Client: A leucine on one of the target's helices lies at the heart of this site, with acidic residues nearby. The target is an acyl carrier protein from Streptomycetaceae, and the binder is a nanobody.

Target sequence: MTENTAVVDTAERARFVDAVRKGLSEVLNKDVSGADEGVRLFDELGLDSSSALELLITIEEILDVQFDAEDLEMTHFETVGSLADFVASEAGA

Starting nanobody: QLQLVESGGGLVQAGGSMRLSCAASRNTRPYLMGWHRQAPGKQRELVAKIFGGIIVYADSVKGRFTISRDNTKNTVYLQMNSLKVEDTAVYYCAADNRRTLEEYWGQGTQVTVSS

Predicted complex (target, then binder):
């Protein structure tokens, strides 16, 4: 009996990762289109609480979605990849 | 239309504490919620704002004020500790729709800090 495993389509996940990169580039006024998924948003890219809020709003605009604040946690902003995973889960709902 | 009603203001001695409440007429989940204040002769200024786990404070209140929300009551709070005379102001609850840029404001509650 296989365990329940969440499998994310590679092409679909790449779309969310690219949206995060685009949002980061706009918010930080830097070109981060090449940022690896493991790049840390606060420690490496200089995100702070104010820019994190701006980033979320910017991603909502890029993807034309509204995120549910009830599920949002600061751990979601750890890396490019972790934020993309959160965004994907909210967009799929 | 979203309606916001502040409560909890009043007179307090310097060094004291006070909690403000902002009751919303409906679910606040789509909104960036916040507190602003306006002292006599000054422009209205941000005090704190909250969206999910993201909280931002003005430098003048960091470490003394705490914003929080109770989604089950559609209510946002501002806990104010170590109050100073310069905290005297009318405090307004605000809600911003992140997509439409529409703003909603309460009528305000007076906080007076006596020395």
């Amino acid at each position: 009996m296989t365990e329940n495993t969440a499998v994310v389509d590679t092409a679909e996940r790449a779309r969310f990762v690219d949206a995060v990169r685009k949002g980061l580039s706009e918010v930080l006024n830097k070109d981060v289109s090449g940022a690896d998924e493991g790049v840390r948003l606060f420690d490496e890219l200089g995100l702070d609480s104010s820019s994190a809020l701006e980033l979320l709003i910017t991603i909502e605009e890029i993807l034309d979605v509204q995120f549910d604040a009830e599920d949002l946690e600061m751990t979601h902003f750890e890396t490019v990849g972790s934020l993309a995973d959160f965004v994907a889960s909210e967009a799929g709902a | 239309q979203l309606q916001l009603v502040e409560s909890g203001g009043g007179l307090v001695q310097a060094g004291g504490s006070m909690r403000l409440s902002c009751a919303a007429s409906r679910n606040t989940r789509p909104y960036l919620m916040g507190w602003h204040r306006q002292a006599p002769g000054k422009q209205r200024e941000l005090v704190a704002k909250i969206f999910g786990g993201i909280i931002v404070y003005a430098d003048s209140v960091k470490g003394r004020f705490t914003i929080s929300r109770d989604n089950t009551k559609n209510t946002v709070y501002l806990q104010m500790n170590s109050l100073k005379v310069e905290d005297t102001a009318v405090y307004y609850c605000a809600a911003d729709n992140r997509r439409t840029l529409e703003e909603y404001w309460g009528q305000g509650t007076q906080v007076t800090v006596s020395s």

How do they meet?

Consultant: That leucine is L53, numbering each chain sequentially rather than by an antibody scheme. The binder's L32, K49, F51 and I54 gather around it, while its R29, R98 and R99 pair with acidic target side chains. Every structure and every change in binding here is computed by a model, and none is measured.

Client: What does I54Q do in the binder's CDR2?

Consultant: Predicted affinity falls sharply. I54 rests against the target's L53, L72, M74 and F77, and with glutamine there the binder cannot be placed reliably. A polar amide probably suits this greasy patch poorly. The starting design remains the incumbent, the best so far, on which each variant is built and against which it is judged.

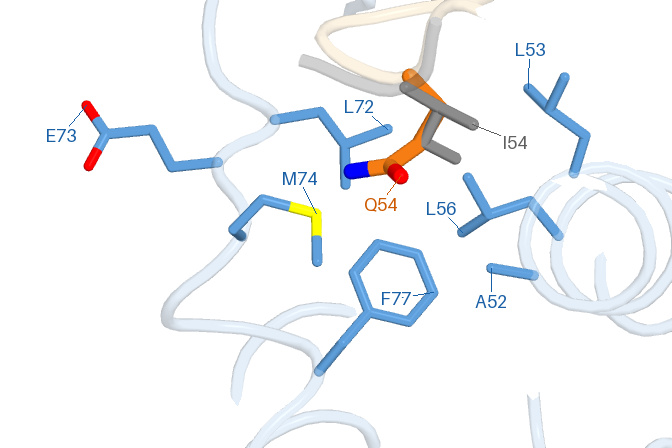
I54Q near target L53, L72, M74 and F77, with the old side chain gray, the new one orange and target residues blue. Only one of the repeated predictions is pictured each time, with dashes for its possible hydrogen bonds; the text follows the consensus of the predictions, so the two can differ.

Client: And R98M, in CDR3?

Consultant: Predicted affinity decreases. R98 lies against target I57, forms a salt bridge with E60 and hydrogen-bonds to the backbone of F67. The variant's pose is uncertain, but methionine can supply neither polar interaction, which likely explains the loss.

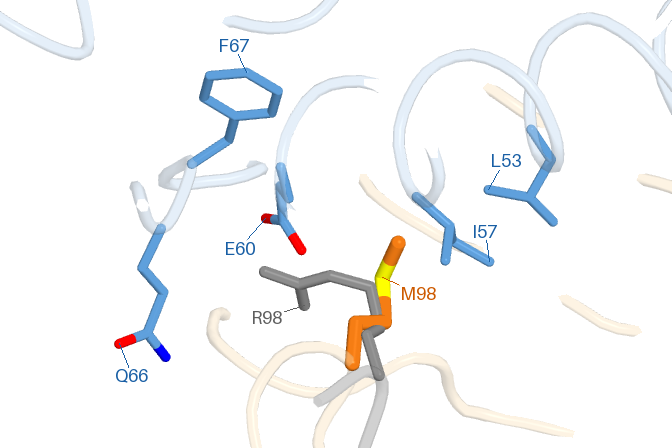
R98M beside target I57, E60 and F67.

Client: What about R99I, next door?

Consultant: Here too, predicted affinity falls. R99 pairs with target D64, hydrogen-bonds to the V65 backbone and leans on Q66. No dependable arrangement emerges with isoleucine, whose branched hydrocarbon seems a poor match for this polar loop. Both arginines stay.

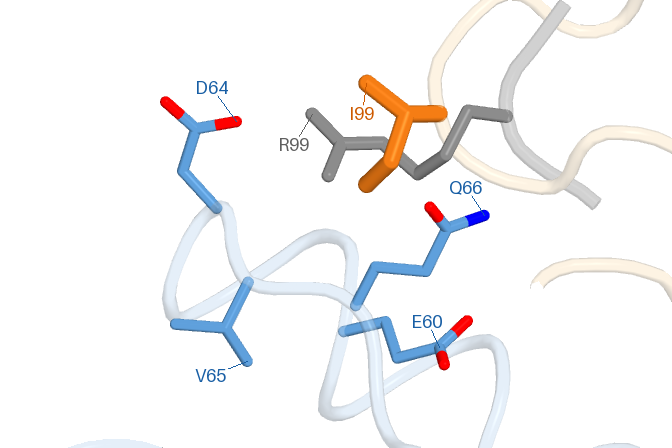
R99I with target D64, V65 and Q66.

Client: How does R29A fare in CDR1?

Consultant: Predicted affinity is essentially unchanged. Alanine still touches target E70 but gives up the arginine's salt bridges to D68 and E70. Those bridges may earn little, as often happens when water competes for the charges. The incumbent keeps R29.

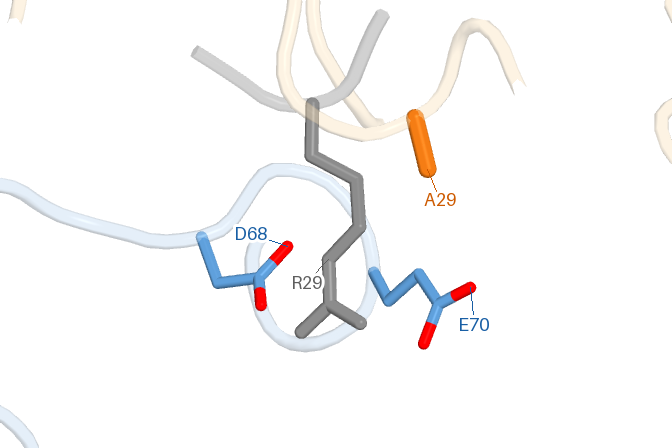
R29A next to target D68 and E70.

Client: Back in CDR2, what happens with G52R?

Consultant: There is a decrease in predicted affinity. G52 only grazes target A69 and L72, and the arginine variant has no trustworthy pose to compare. There may be little room for a side chain, or the loop may need a backbone shape that glycine allows.

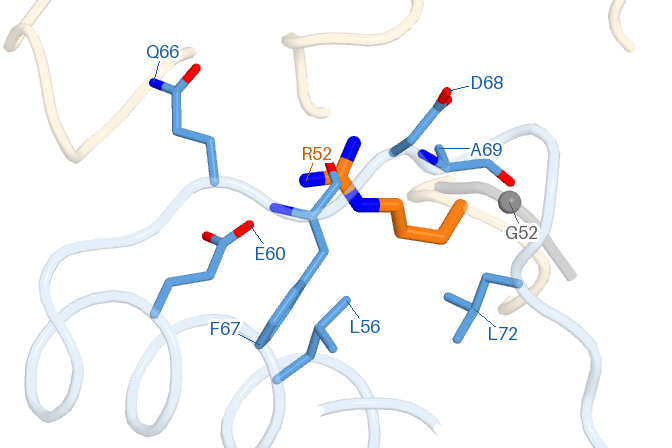
G52R laid onto the earlier design's pose, near target F67, D68, A69 and L72.

Client: And G53P, one position along?

Consultant: Predicted affinity rises sharply, and this variant becomes the incumbent. Glycine makes a backbone-to-backbone hydrogen bond with target L72; proline trades it for packing against L72, E73 and M74. Elsewhere, the binder's framework N71 gains a hydrogen bond to target E70, while its F51 loses contact with target L53. The ring plausibly helps both by covering more surface and by stiffening the loop.

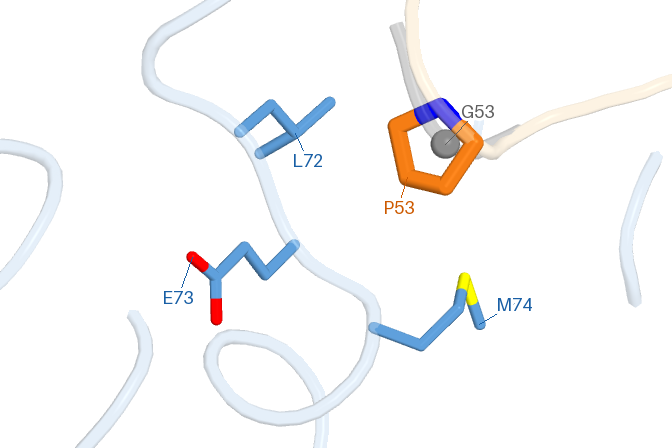
G53P beside target L72, E73 and M74.

Client: With P53 in place, what does L32I do in CDR1?

Consultant: Predicted affinity increases, so I32 is carried forward too. Either isomer sits against target L53, so that contact alone does not explain the gain. However, binder F51 regains its contact with L53, and binder R29 adds a backbone hydrogen bond to target A69. Branching closer to the backbone may settle the neighbouring loops.

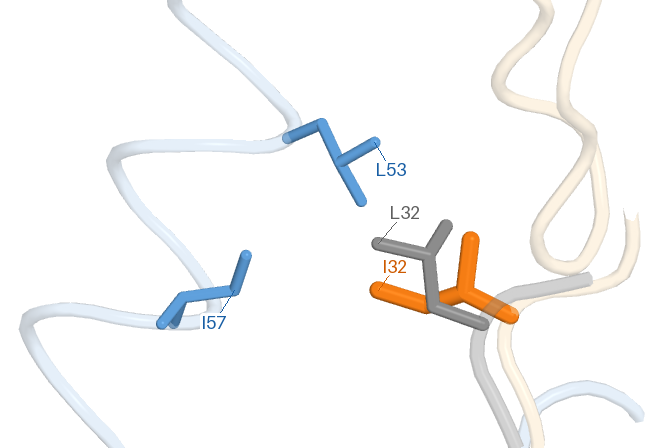
L32I with target L53 and I57.

Client: What about F51P in CDR2?

Consultant: Predicted affinity falls steeply. The phenyl ring spans target L53, L56, A69 and L72, and the model finds no convincing placement for the proline variant. The substitution removes a broad hydrophobic surface and may also distort the backbone leading into the loop.

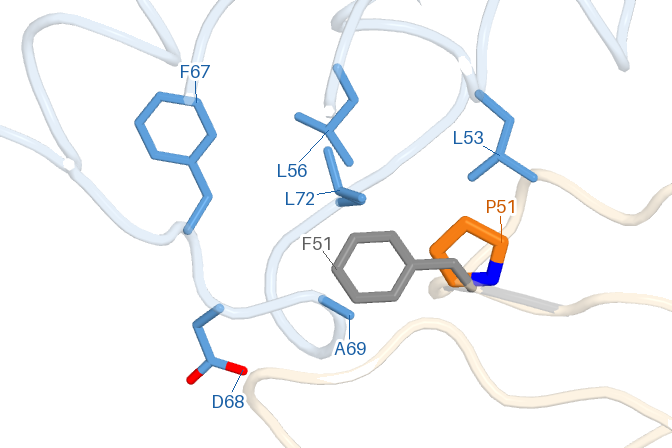
F51P among target L53, L56, A69 and L72.

Client: And K49V, at the start of CDR2?

Consultant: Predicted affinity holds about level, and K49 stays. Lysine lies against target L53, whereas the shorter valine hardly reaches it. That particular contact appears to contribute little.

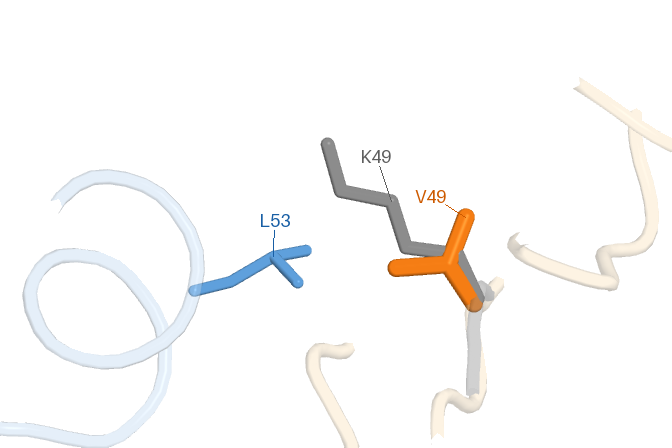
K49V next to target L53.

Client: How does R99K compare with the incumbent?

Consultant: It leaves predicted affinity about the same. In this incumbent, R99 simply rests on target Q66, while lysine forms a salt bridge with D64. Meanwhile, binder R29 loses its packing on target D68 and its backbone bond to A69, and binder N97 loses a hydrogen bond to target Q66. The gain and losses may cancel, and R99 is retained.

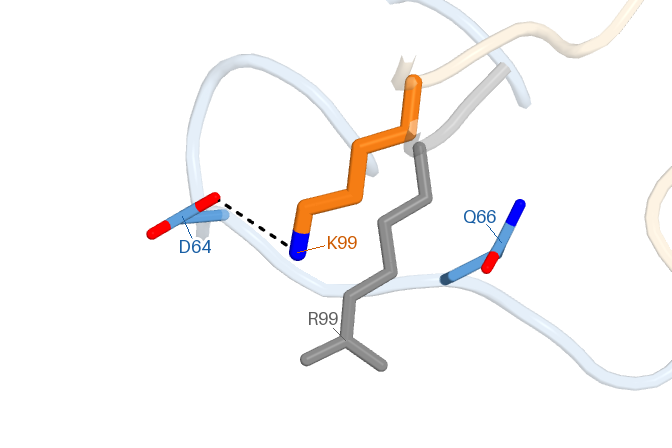
R99K with target D64 and Q66.

Client: What does P53K give?

Consultant: A large decrease in predicted affinity. Lysine forms a salt bridge with target E73 and still touches M74, but proline's packing on L72 and E73 goes, as does the backbone bond between binder R29 and target A69. A flexible charged chain apparently cannot replace the ring's fit and rigidity, even with an opposite charge within reach.

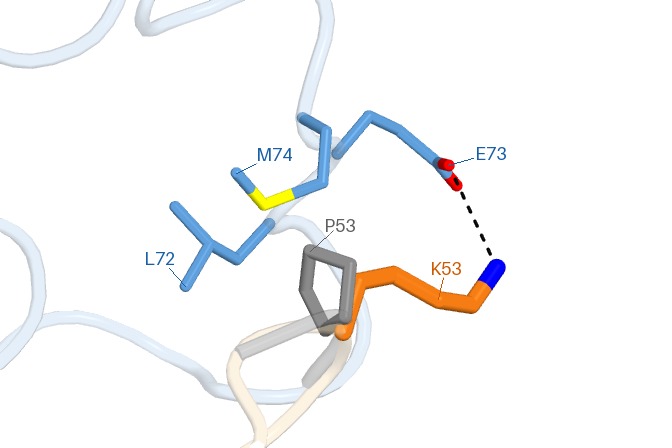
P53K beside target L72, E73 and M74.

Client: And I54W?

Consultant: Predicted affinity falls a long way. In the incumbent, I54 nestles among target S49, A52, L53, L56, L72 and F77; with tryptophan, the docking is unresolved. The indole is probably too bulky. Taken with I54Q, this suggests that the position needs the right size as well as hydrophobic character.

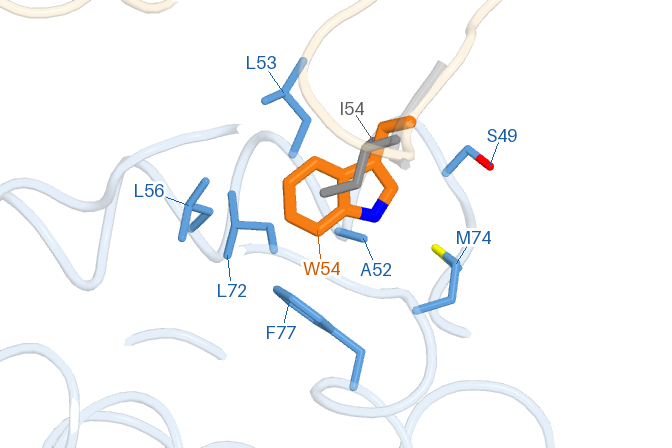
I54W among target S49, A52, L53, L56, L72 and F77.

Client: What happens with G52L?

Consultant: Predicted affinity decreases greatly. Glycine just brushes target A69, and leucine does no more than brush A69 and L72. Around it, binder I54 loses target L56, and binder R29 loses its packing on D68 and its backbone bond to A69. As with arginine, a side chain here seems to disturb how the loop sits.

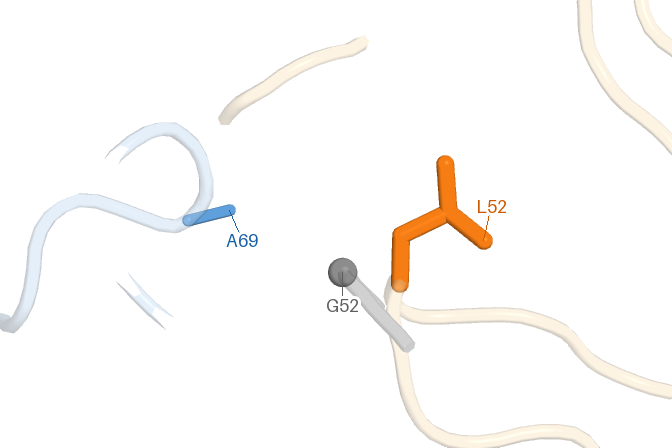
G52L next to target A69.

Client: How about V56H, further along CDR2?

Consultant: The fall in predicted affinity is large. Valine sits against target S49 and S50, while histidine keeps only S50. Binder R29 again loses its D68 packing and A69 bond, and binder N97 its bond to target Q66. Those distant losses also accompany the neutral R99K, so a poor local fit of the larger, more polar ring is the likelier cause.

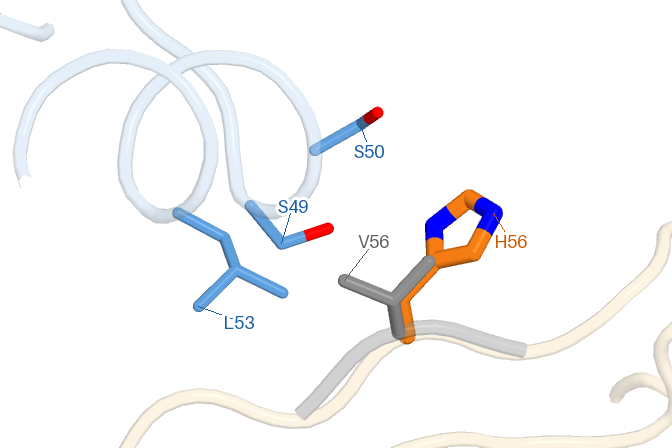
V56H with target S49, S50 and L53.

Client: What does P30R do in CDR1?

Consultant: Predicted affinity rises, making this variant the incumbent. Proline scarcely reaches target Q66, whereas arginine lies along Q66 and D68 and hydrogen-bonds to the Q66 backbone. Binder R99 also gains packing against target D64. A long, positive hydrogen-bond donor seems well suited to this acidic loop.

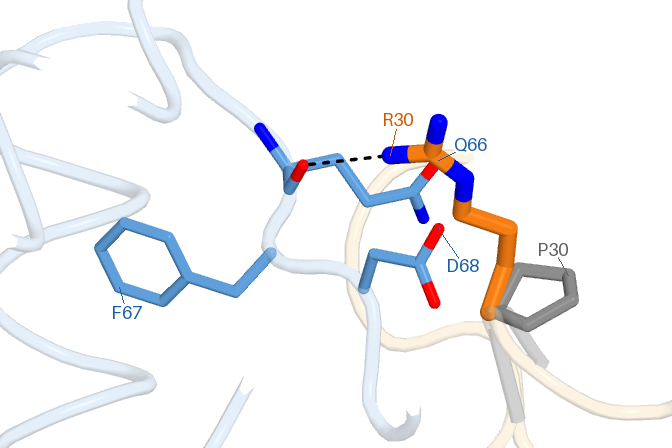
P30R beside target Q66, F67 and D68.

Client: And R99K, now that R30 is present?

Consultant: Predicted affinity shows no real change, so R99 stays. Here the arginine touches target E60, D64 and Q66, with a salt bridge to D64 and a hydrogen bond to the V65 backbone. Lysine keeps just the salt bridge and the Q66 contact. Since lysine is tolerated in both settings and isoleucine is costly, a long, positive side chain is probably what counts.

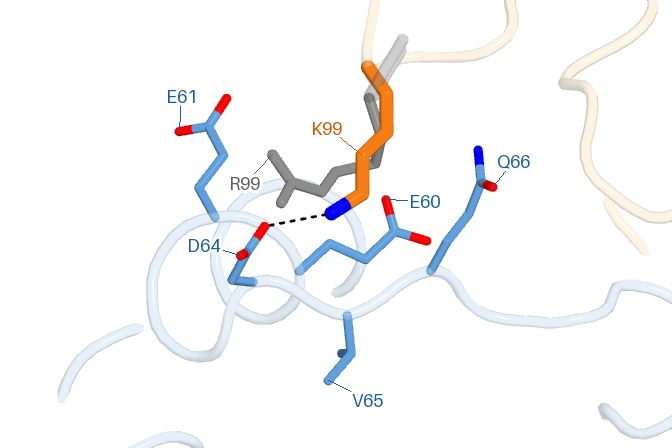
R99K with target E60, D64, V65 and Q66.

Client: Which design ranks highest overall?

Consultant: The one combining P30R, L32I and G53P. Its predicted affinity is far above the starting design's, and its interface is modelled with confidence.

Its sequence: QLQLVESGGGLVQAGGSMRLSCAASRNTRRYIMGWHRQAPGKQRELVAKIFGPIIVYADSVKGRFTISRDNTKNTVYLQMNSLKVEDTAVYYCAADNRRTLEEYWGQGTQVTVSS

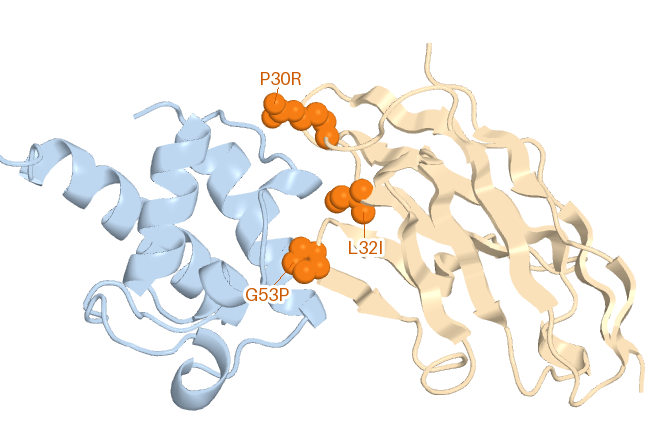
The whole final complex, with the target pale blue, the binder pale orange and the side chains from P30R, L32I and G53P as orange spheres.

Client: So what does this target want from a binder?

Consultant: The predictions favor a closely fitted hydrophobic centre, supplied mainly by CDR2. Binder F51 and I54 cover the target's L53, L56 and L72, calling for an aromatic ring at 51 and a medium-sized aliphatic chain at 54. Around them, the preferred binder residues are glycine at 52, proline at 53 against target L72 to M74, compact valine at 56 against target S49 and S50, and isoleucine at 32 against target L53 and I57.

Along the target's acidic stretch from E60 to D68, they favor long, positive side chains: arginine at binder positions 30 and 98, where it also bonds to the target's backbone, and arginine or lysine at 99. Binder positions 29 and 49 look more forgiving, though each judgment rests on a single substitution.

They argue against a polar or oversized residue at binder position 54, large side chains at 52, proline at 51, histidine at 56, and hydrophobic replacements at 98 or 99. They also discourage trading the ring at 53 for a salt bridge, since fit appears to matter more there than charge.